A nanobody against a Capsulimonas copper amine oxidase-like domain

The surface our nanobody covers is a patch of helix, strands and connecting loops. It belongs to a copper amine oxidase-like N-terminal domain-containing protein from Capsulimonas, of which our sequence may be just one domain. Every structure and outcome here comes from computation, with nothing measured at the bench.

Here is the target: MSYTLNGQAVALTEEPHEKDGVVYVPLKEVVTALGGTVTWDNETKTAAATIGQWTATFQMAENTADVNGTAVTYSAPSYVDNGELYVPVDFFQQAYGYKLAGSGTDVSLSV

And here is the starting nanobody: EVQLQASGGGFVQPGGSLRLSCAASGSTFDFPIIGWFRQAPGKEREFVSAIRLRVDGGSYYADSVKGRFTISRDNSKNTVYLQMNSLRAEDTATYYCAPIRGPDLTSAYDYWGQGTQVTVSS

The predicted pose of the binder on its target:
Amino acid sequence: MSYTLNGQAVALTEEPHEKDGVVYVPLKEVVTALGGTVTWDNETKTAAATIGQWTATFQMAENTADVNGTAVTYSAPSYVDNGELYVPVDFFQQAYGYKLAGSGTDVSLSV
Amino acid sequence: EVQLQASGGGFVQPGGSLRLSCAASGSTFDFPIIGWFRQAPGKEREFVSAIRLRVDGGSYYADSVKGRFTISRDNSKNTVYLQMNSLRAEDTATYYCAPIRGPDLTSAYDYWGQGTQVTVSS
């Protein structure tokens, strides 16, 4: 299992995994590795993930996000497992435009 | 590989209108976000407008063009448009279209093509 950003291997504490045919990644670790920040509102179960000028706001168990005022749909609902929020890896493609490549849990995000 | 080609530029008087086109060549139009950019001589390339290509996709505009420019797409064609109204001399530039990838309203696209020249004569 591996994960790369712009051709460089990145070690994640929580590794990518497949669930029901969808590859999931840990939101906070990936956003941080991409130079962004994540905030979480536990009362509303709402995440805000900012990378550069893009801010994606979404509730868990939904497969849509608001990104700078417009709706974006990704492949499956986000979920929490053992205190970590997971999103489908295509969330990064749909929200921020990253190029997504790779197969299975060997995923690559690049500009 | 998919390549994007901008076209539709020309000469126009201040206050006039032009419509630019961005067409994909190659296989599928497989970009979630397409942006328009422009560059005047001696200046850095700057963001103009962007559109998300999903059915209900939203659009984004630089402050300098809001209310004057409208980005759109043709669902039956592999084409994105920039309708430019109320043109001003400062809109004079070469216009490019490219996919937007990553953290900013910029492009990591290495190949920009020729672009299309828009000249607004004051």

We number each chain sequentially, without an antibody scheme. Substitutions are always in the binder, and each mutant is built on and compared with the baseline, our best design so far.

1. The predicted effect of Arg101→Leu/Asp104→Tyr on binding is a large reduction. In CDR3, Arg101 lies against the target's Gly97, Lys99 and Val111, despite sharing the lysine's charge, while Asp104 has no stable partner. The mutant cannot be placed reliably, and we cannot separate the two substitutions.

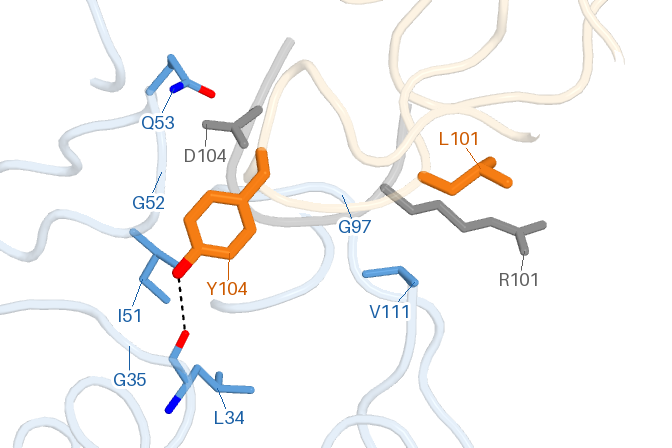
Arg101→Leu/Asp104→Tyr with target Ile51, Gln53, Gly97 and Val111, showing old side chains in gray, new ones in orange and the target in blue. The close-ups each come from a single predicted structure, whose polar contacts are dashed; the description keeps to bonds found in a majority of the models.

2. After Ile33→Met, predicted affinity falls. This CDR1 isoleucine grazes the target's Trp54, Ala95, Tyr96 and Gly97. With methionine the binding position becomes uncertain, so perhaps a compact, branched side chain fits better than a long, flexible one.

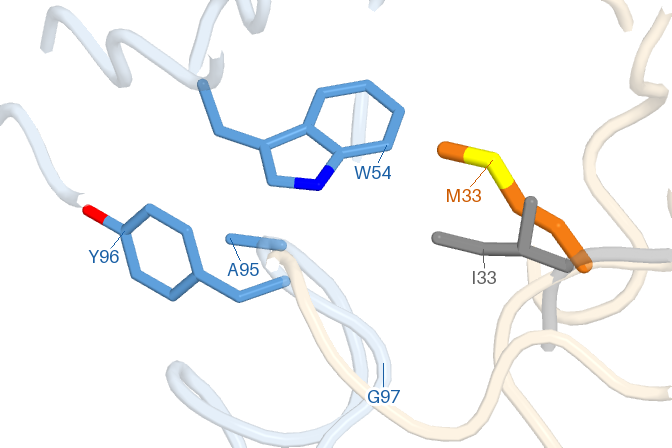
Ile33→Met, laid onto the baseline pose, with target Trp54, Ala95, Tyr96 and Gly97.

3. Arg54→Lys/Ser59→Thr is computed to be unfavorable for binding. In CDR2, Arg54 hydrogen-bonds to target Gln94, and Ser59 brushes target Thr70. Both substitutions are conservative, yet no dependable complex emerges, and either could be responsible.

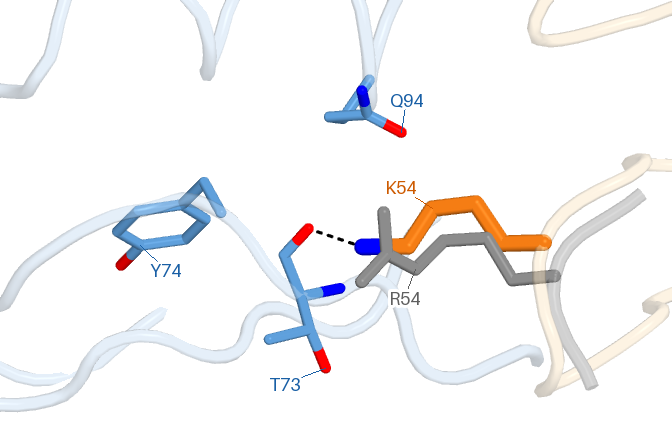
Arg54→Lys near target Thr73, Tyr74 and Gln94.

4. With Phe31→Tyr/Gly57→Asn, the prediction is an improvement on the baseline. Position 31 in CDR1 has no lasting contact before or after. Asn57 in CDR2 gains a light touch on target Thr70, while the binder's Gly102 loses its backbone hydrogen bond to target Trp54. These contacts hardly explain the gain, but both substitutions go forward.

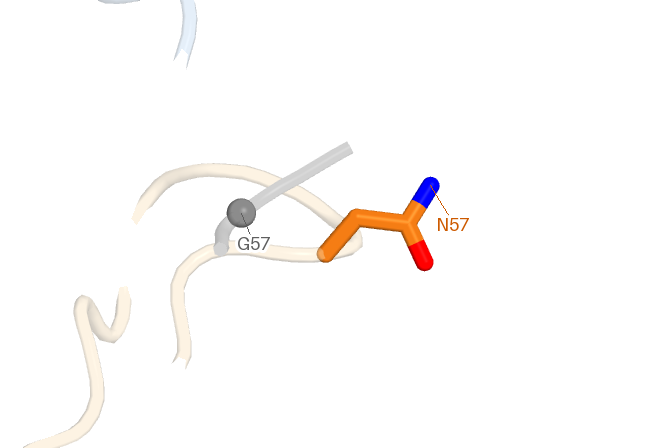
Gly57→Asn, with no target residue close enough to draw.

5. Arg101→Leu, on its own, pushes predicted binding downward. Arginine rests against the target's Gly97 and Val111, whereas leucine keeps only Val111. The binder's Pro103 gains a backbone hydrogen bond with target Gln53, but that apparently does not make up for the shorter reach.

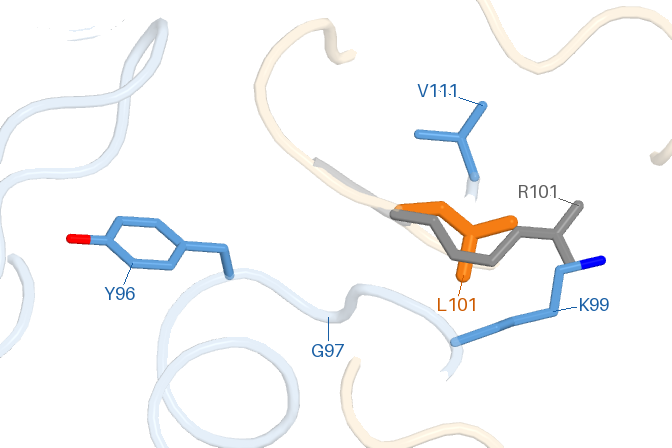
Arg101→Leu with target Tyr96, Gly97, Lys99 and Val111.

6. When Arg101→Leu/Asp104→Tyr returns on this baseline, modelled binding deteriorates sharply. We give up arginine's contacts with target Gly97 and Val111, and no trustworthy arrangement appears. Leucine alone costs less, so tyrosine seems to add to the damage in this setting.

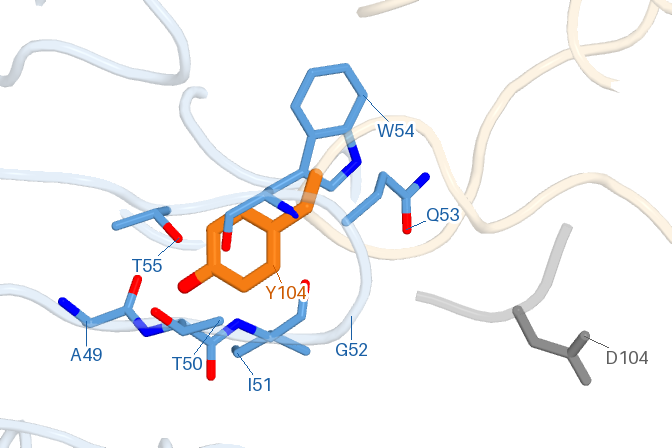
Asp104→Tyr, laid onto the baseline pose, beside target Ile51, Gly52, Gln53 and Trp54.

7. The computed effect of Gly102→Ala is a large reduction in binding. This CDR3 glycine hydrogen-bonds to target Tyr96, backbone to backbone. Adding just a methyl group leaves the complex ill-defined, which suggests either tight space or a backbone shape that needs glycine.

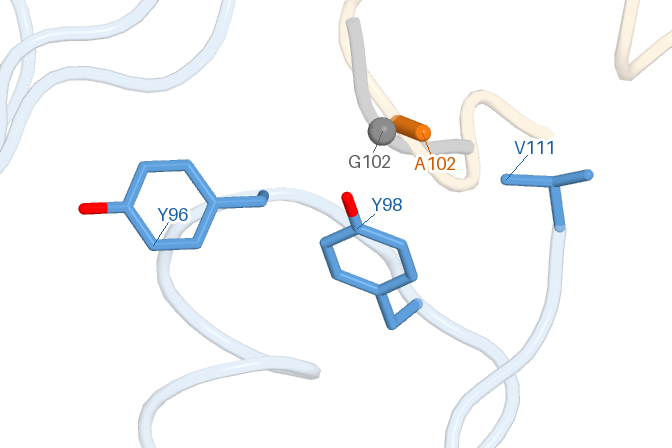
Gly102→Ala with target Tyr96, Tyr98 and Val111.

8. After Arg101→Asn, predicted affinity is greatly reduced, and the binder finds no convincing position. Asparagine is short and polar, and probably cannot replace the long hydrocarbon stem with which arginine can cover target Gly97 and Val111.

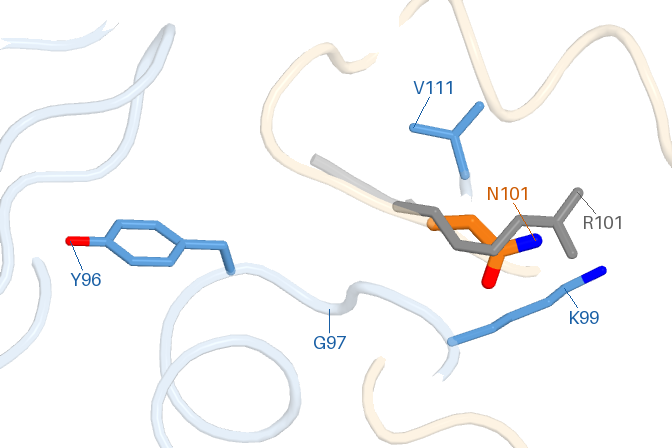
Arg101→Asn with target Tyr96, Gly97, Lys99 and Val111.

9. Arg101→Leu/Thr106→Asn is predicted to be strongly unfavorable. Leucine meets the target's Lys99 and Val111 but misses Gly97, and the binder's Ile33 loses its packing against target Trp54. Position 106 has no steady partner either way, so any added cost over leucine alone may come indirectly, through the shape of CDR3.

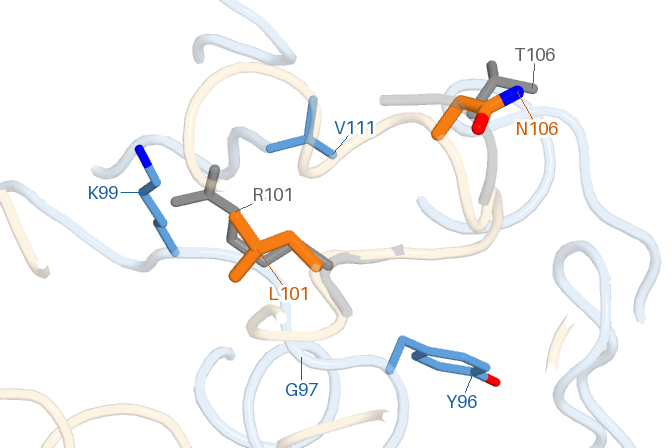
Arg101→Leu/Thr106→Asn with target Tyr96, Gly97, Lys99 and Val111.

10. For Arg101→Val, we have a computed regression from the baseline. Valine keeps the target's Val111 and picks up Tyr98, but gives up Gly97. As with leucine, a hydrophobic side chain seems to do only part of arginine's job.

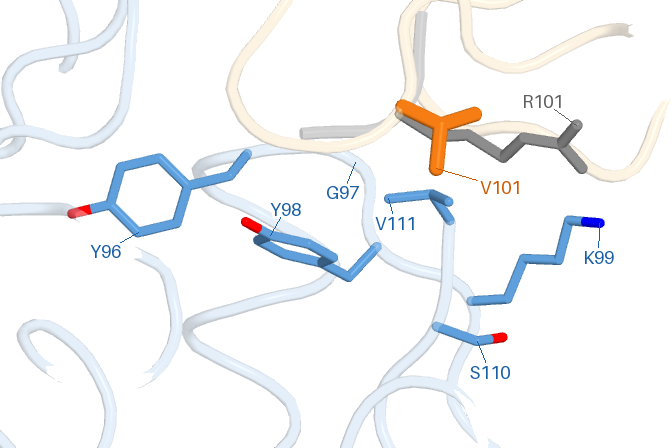
Arg101→Val with target Gly97, Tyr98, Lys99 and Val111.

11. Pro103→Gln/Asp104→Tyr pushes predicted binding far downward. The proline ring in CDR3 sits against the target's Ile51 and Tyr98, and Asp104 has no regular contact. The mutant has no reliable placement, and we cannot assign the loss to either substitution.

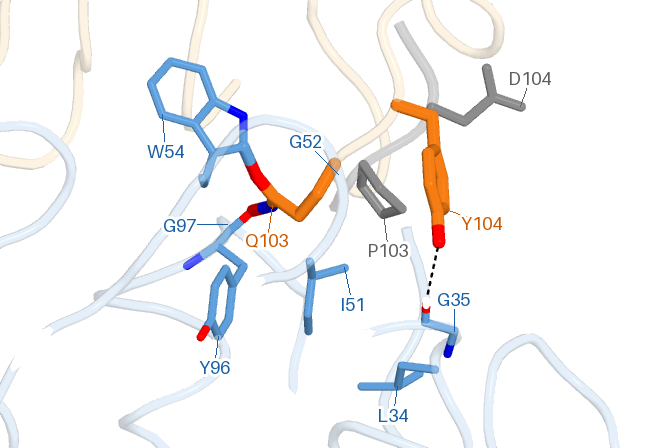
Pro103→Gln/Asp104→Tyr with target Ile51, Gly52, Trp54 and Tyr96.

12. With Ile100→Ala/Arg101→Phe, modelled binding deteriorates severely. Ile100 leans on target Trp54, and Arg101 on target Gly97 and Val111. Shrinking one and putting a rigid ring at the other may disturb both patches, though the complex is too uncertain to tell.

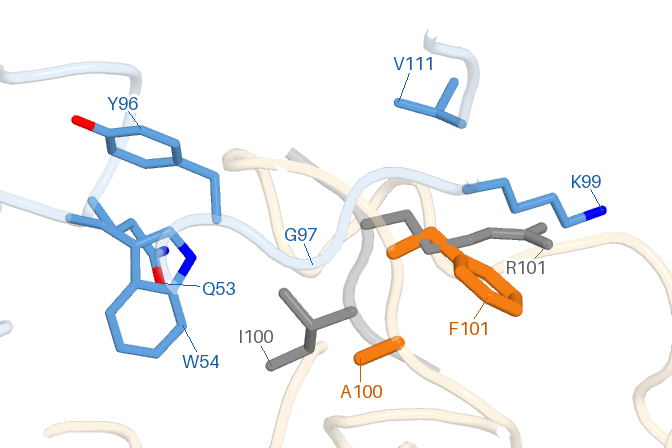
Ile100→Ala/Arg101→Phe with target Trp54, Gly97, Lys99 and Val111.

13. The predicted effect of Gly102→Tyr is a large drop in binding, with no credible complex. Since even alanine is poorly tolerated, an aromatic ring presumably also upsets the close backbone pairing with target Tyr96.

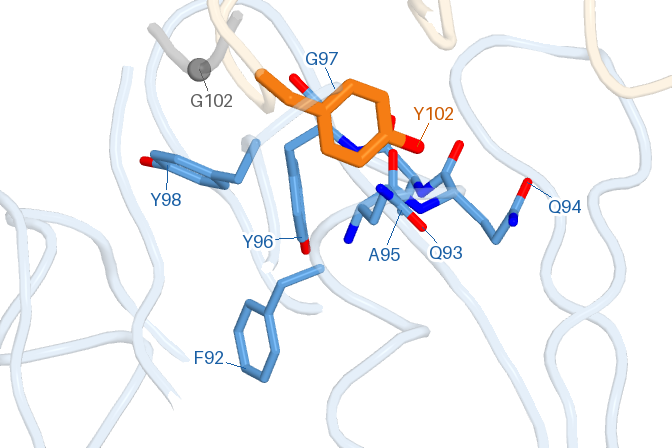
Gly102→Tyr, laid onto the baseline pose, with target residues Phe92 through Tyr98.

14. After Gly102→Glu/Pro103→Ser, computed affinity is much lower. The pair replaces both the glycine bonded to target Tyr96 and the proline against target Ile51 and Tyr98, and the binder's position is unresolved. Losing glycine could be enough, though it is not isolated here.

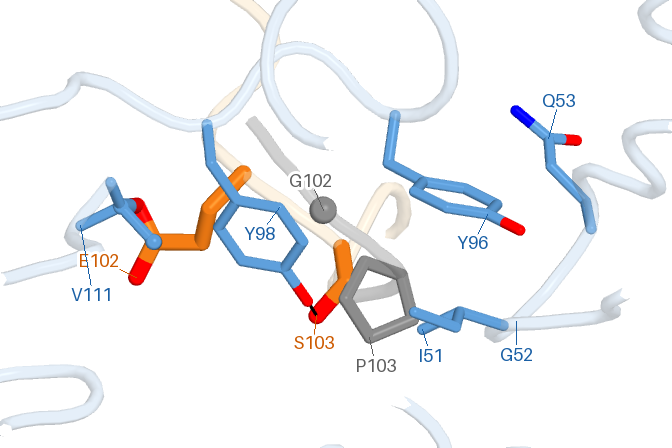
Gly102→Glu/Pro103→Ser with target Ile51, Gln53, Tyr96 and Tyr98.

15. Asn57→Asp/Gly102→Ala is highly unfavorable for predicted binding. Asn57 only skims target Thr70, while Gly102 pairs with target Tyr96. Alanine alone already unsettles the complex in the same way, so we learn little about the aspartate.

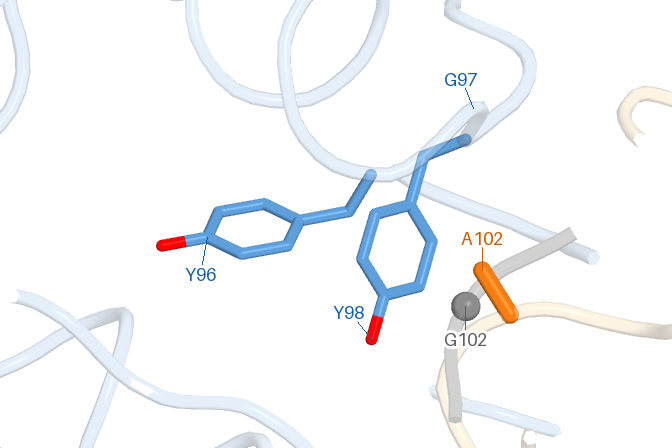
Gly102→Ala with target Tyr96, Gly97 and Tyr98.

16. For Arg54→Asn/Asp104→Tyr, the prediction is a step up from the baseline. By now Arg54 merely brushes the target's Gln93 and Gln94, whereas Asn54 hydrogen-bonds to Gln94, a natural match between amides. Tyr104 adds a light contact with target Gln53. Both go forward and share the credit. Unlike in the earlier Tyr104 mutants, the binder's Arg101 and Pro103 both remain, which may matter.

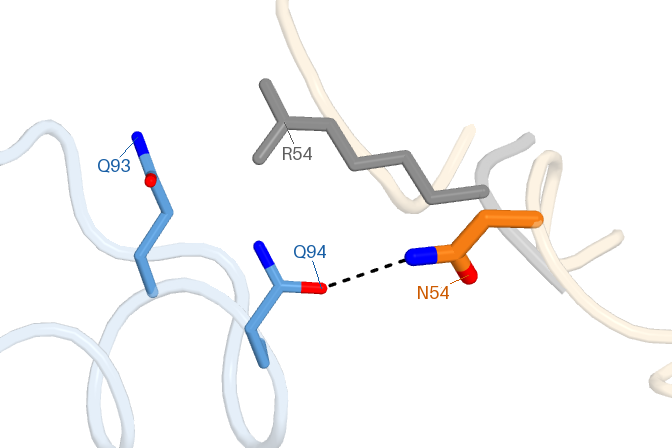
Arg54→Asn with target Gln93 and Gln94.

17. Tyr31→Asp/Arg101→Asn pushes computed binding steeply downward. In this baseline Arg101 spans the target's Gly97, Lys99 and Val111. Asparagine holds none of them, and the binder adopts a different pose. Position 31 still has no steady partner, and the earlier result with asparagine alone points to position 101 as the likelier cause.

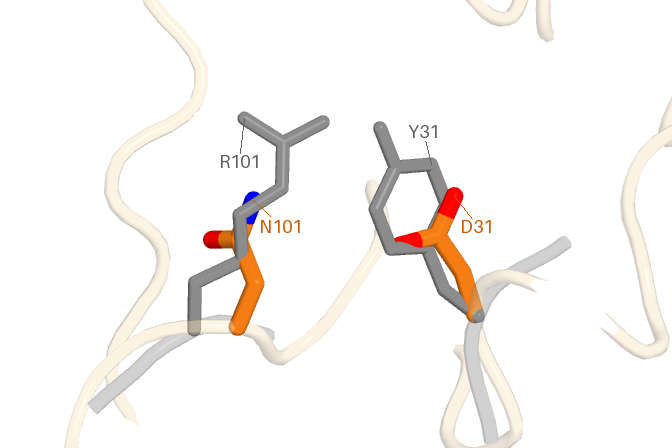
Tyr31→Asp/Arg101→Asn, with the old binder laid onto the new pose and no target residue close enough to draw.

18. With Pro103→Gln, predicted binding improves over the baseline, and we keep the substitution. Proline contacts the target's Ile51 and Gly52, and glutamine only Gly52, so the contacts do not explain the gain. Gln103 and Tyr104 fare badly together in mutant 11, where the binder still has Arg54, so their effect seems to depend on the rest of the design.

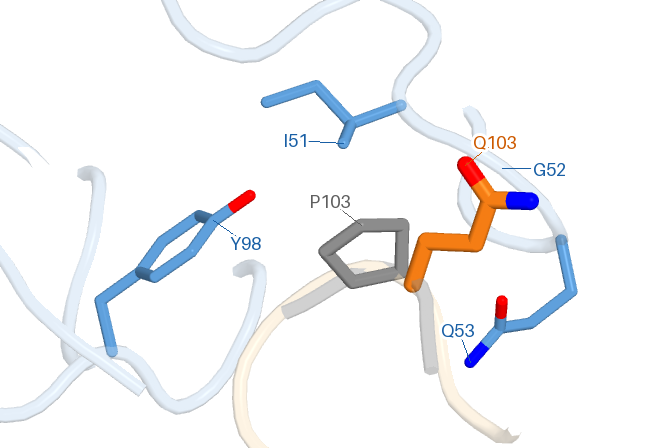
Pro103→Gln with target Ile51, Gly52, Gln53 and Tyr98.

19. The predicted effect of Arg101→Tyr/Ala108→Thr is a reduction in binding. Tyrosine keeps the target's Lys99 and Val111 but loses Gly97. Thr108 in CDR3 grazes target Val111, as alanine does, and also target Asn6, while the binder's Pro32 loses its hold on target Gln93. The missing Gly97 contact echoes leucine and valine, although the two substitutions are not separated.

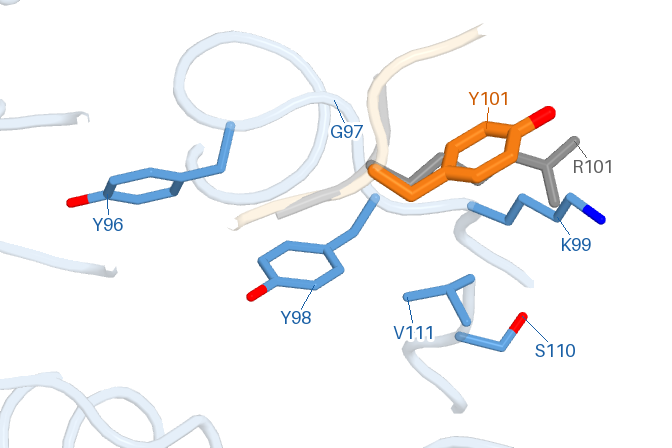
Arg101→Tyr with target Gly97, Tyr98, Lys99 and Val111.

Our best design is mutant 18, carrying Phe31→Tyr/Arg54→Asn/Gly57→Asn/Pro103→Gln/Asp104→Tyr. It is predicted to bind far better than the start, with a confidently modelled interface.

Here is its sequence: EVQLQASGGGFVQPGGSLRLSCAASGSTFDYPIIGWFRQAPGKEREFVSAIRLNVDNGSYYADSVKGRFTISRDNSKNTVYLQMNSLRAEDTATYYCAPIRGQYLTSAYDYWGQGTQVTVSS

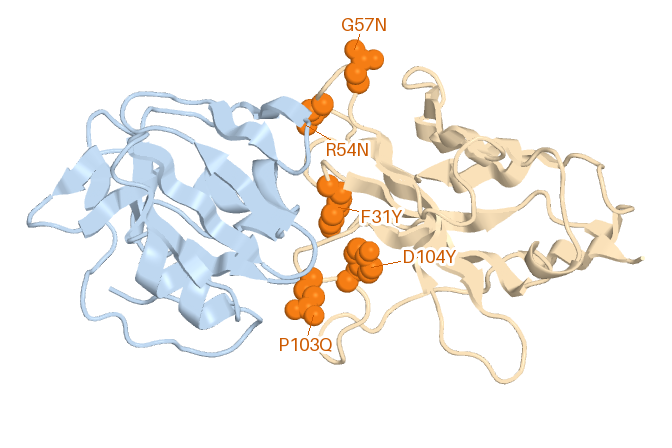
The final complex, with the target in pale blue, the binder in pale orange and side chains that differ from the start as orange spheres.

So what does this target want? The predictions favor a CDR3 with arginine at 101, reaching across the target's Gly97, Lys99 and Val111, and glycine at 102, whose backbone bonds to target Tyr96 and Gln53. The binder's hydrophobic Ile33 and Ile100 and its framework Tyr60 gather around target Trp54, while its Pro32 rests on target Gln93 and Gly97.

The binder's Arg52 hydrogen-bonds to the backbone of target Gln94 and Ala95, and with its Val55 and Tyr60 covers the target's Val67, Thr70 and Val72. These three binder positions are never varied, so their importance is inferred from the structure alone.

The predicted gains come around this core: Tyr31 with Asn57, Asn54 with Tyr104, and then Gln103, which with Tyr104 lies along the target's Gly52 and Gln53. The predictions argue against methionine at 33, adding a side chain at 102, and trading Arg101 for a shorter or aromatic residue, even with the target's positively charged Lys99 close by.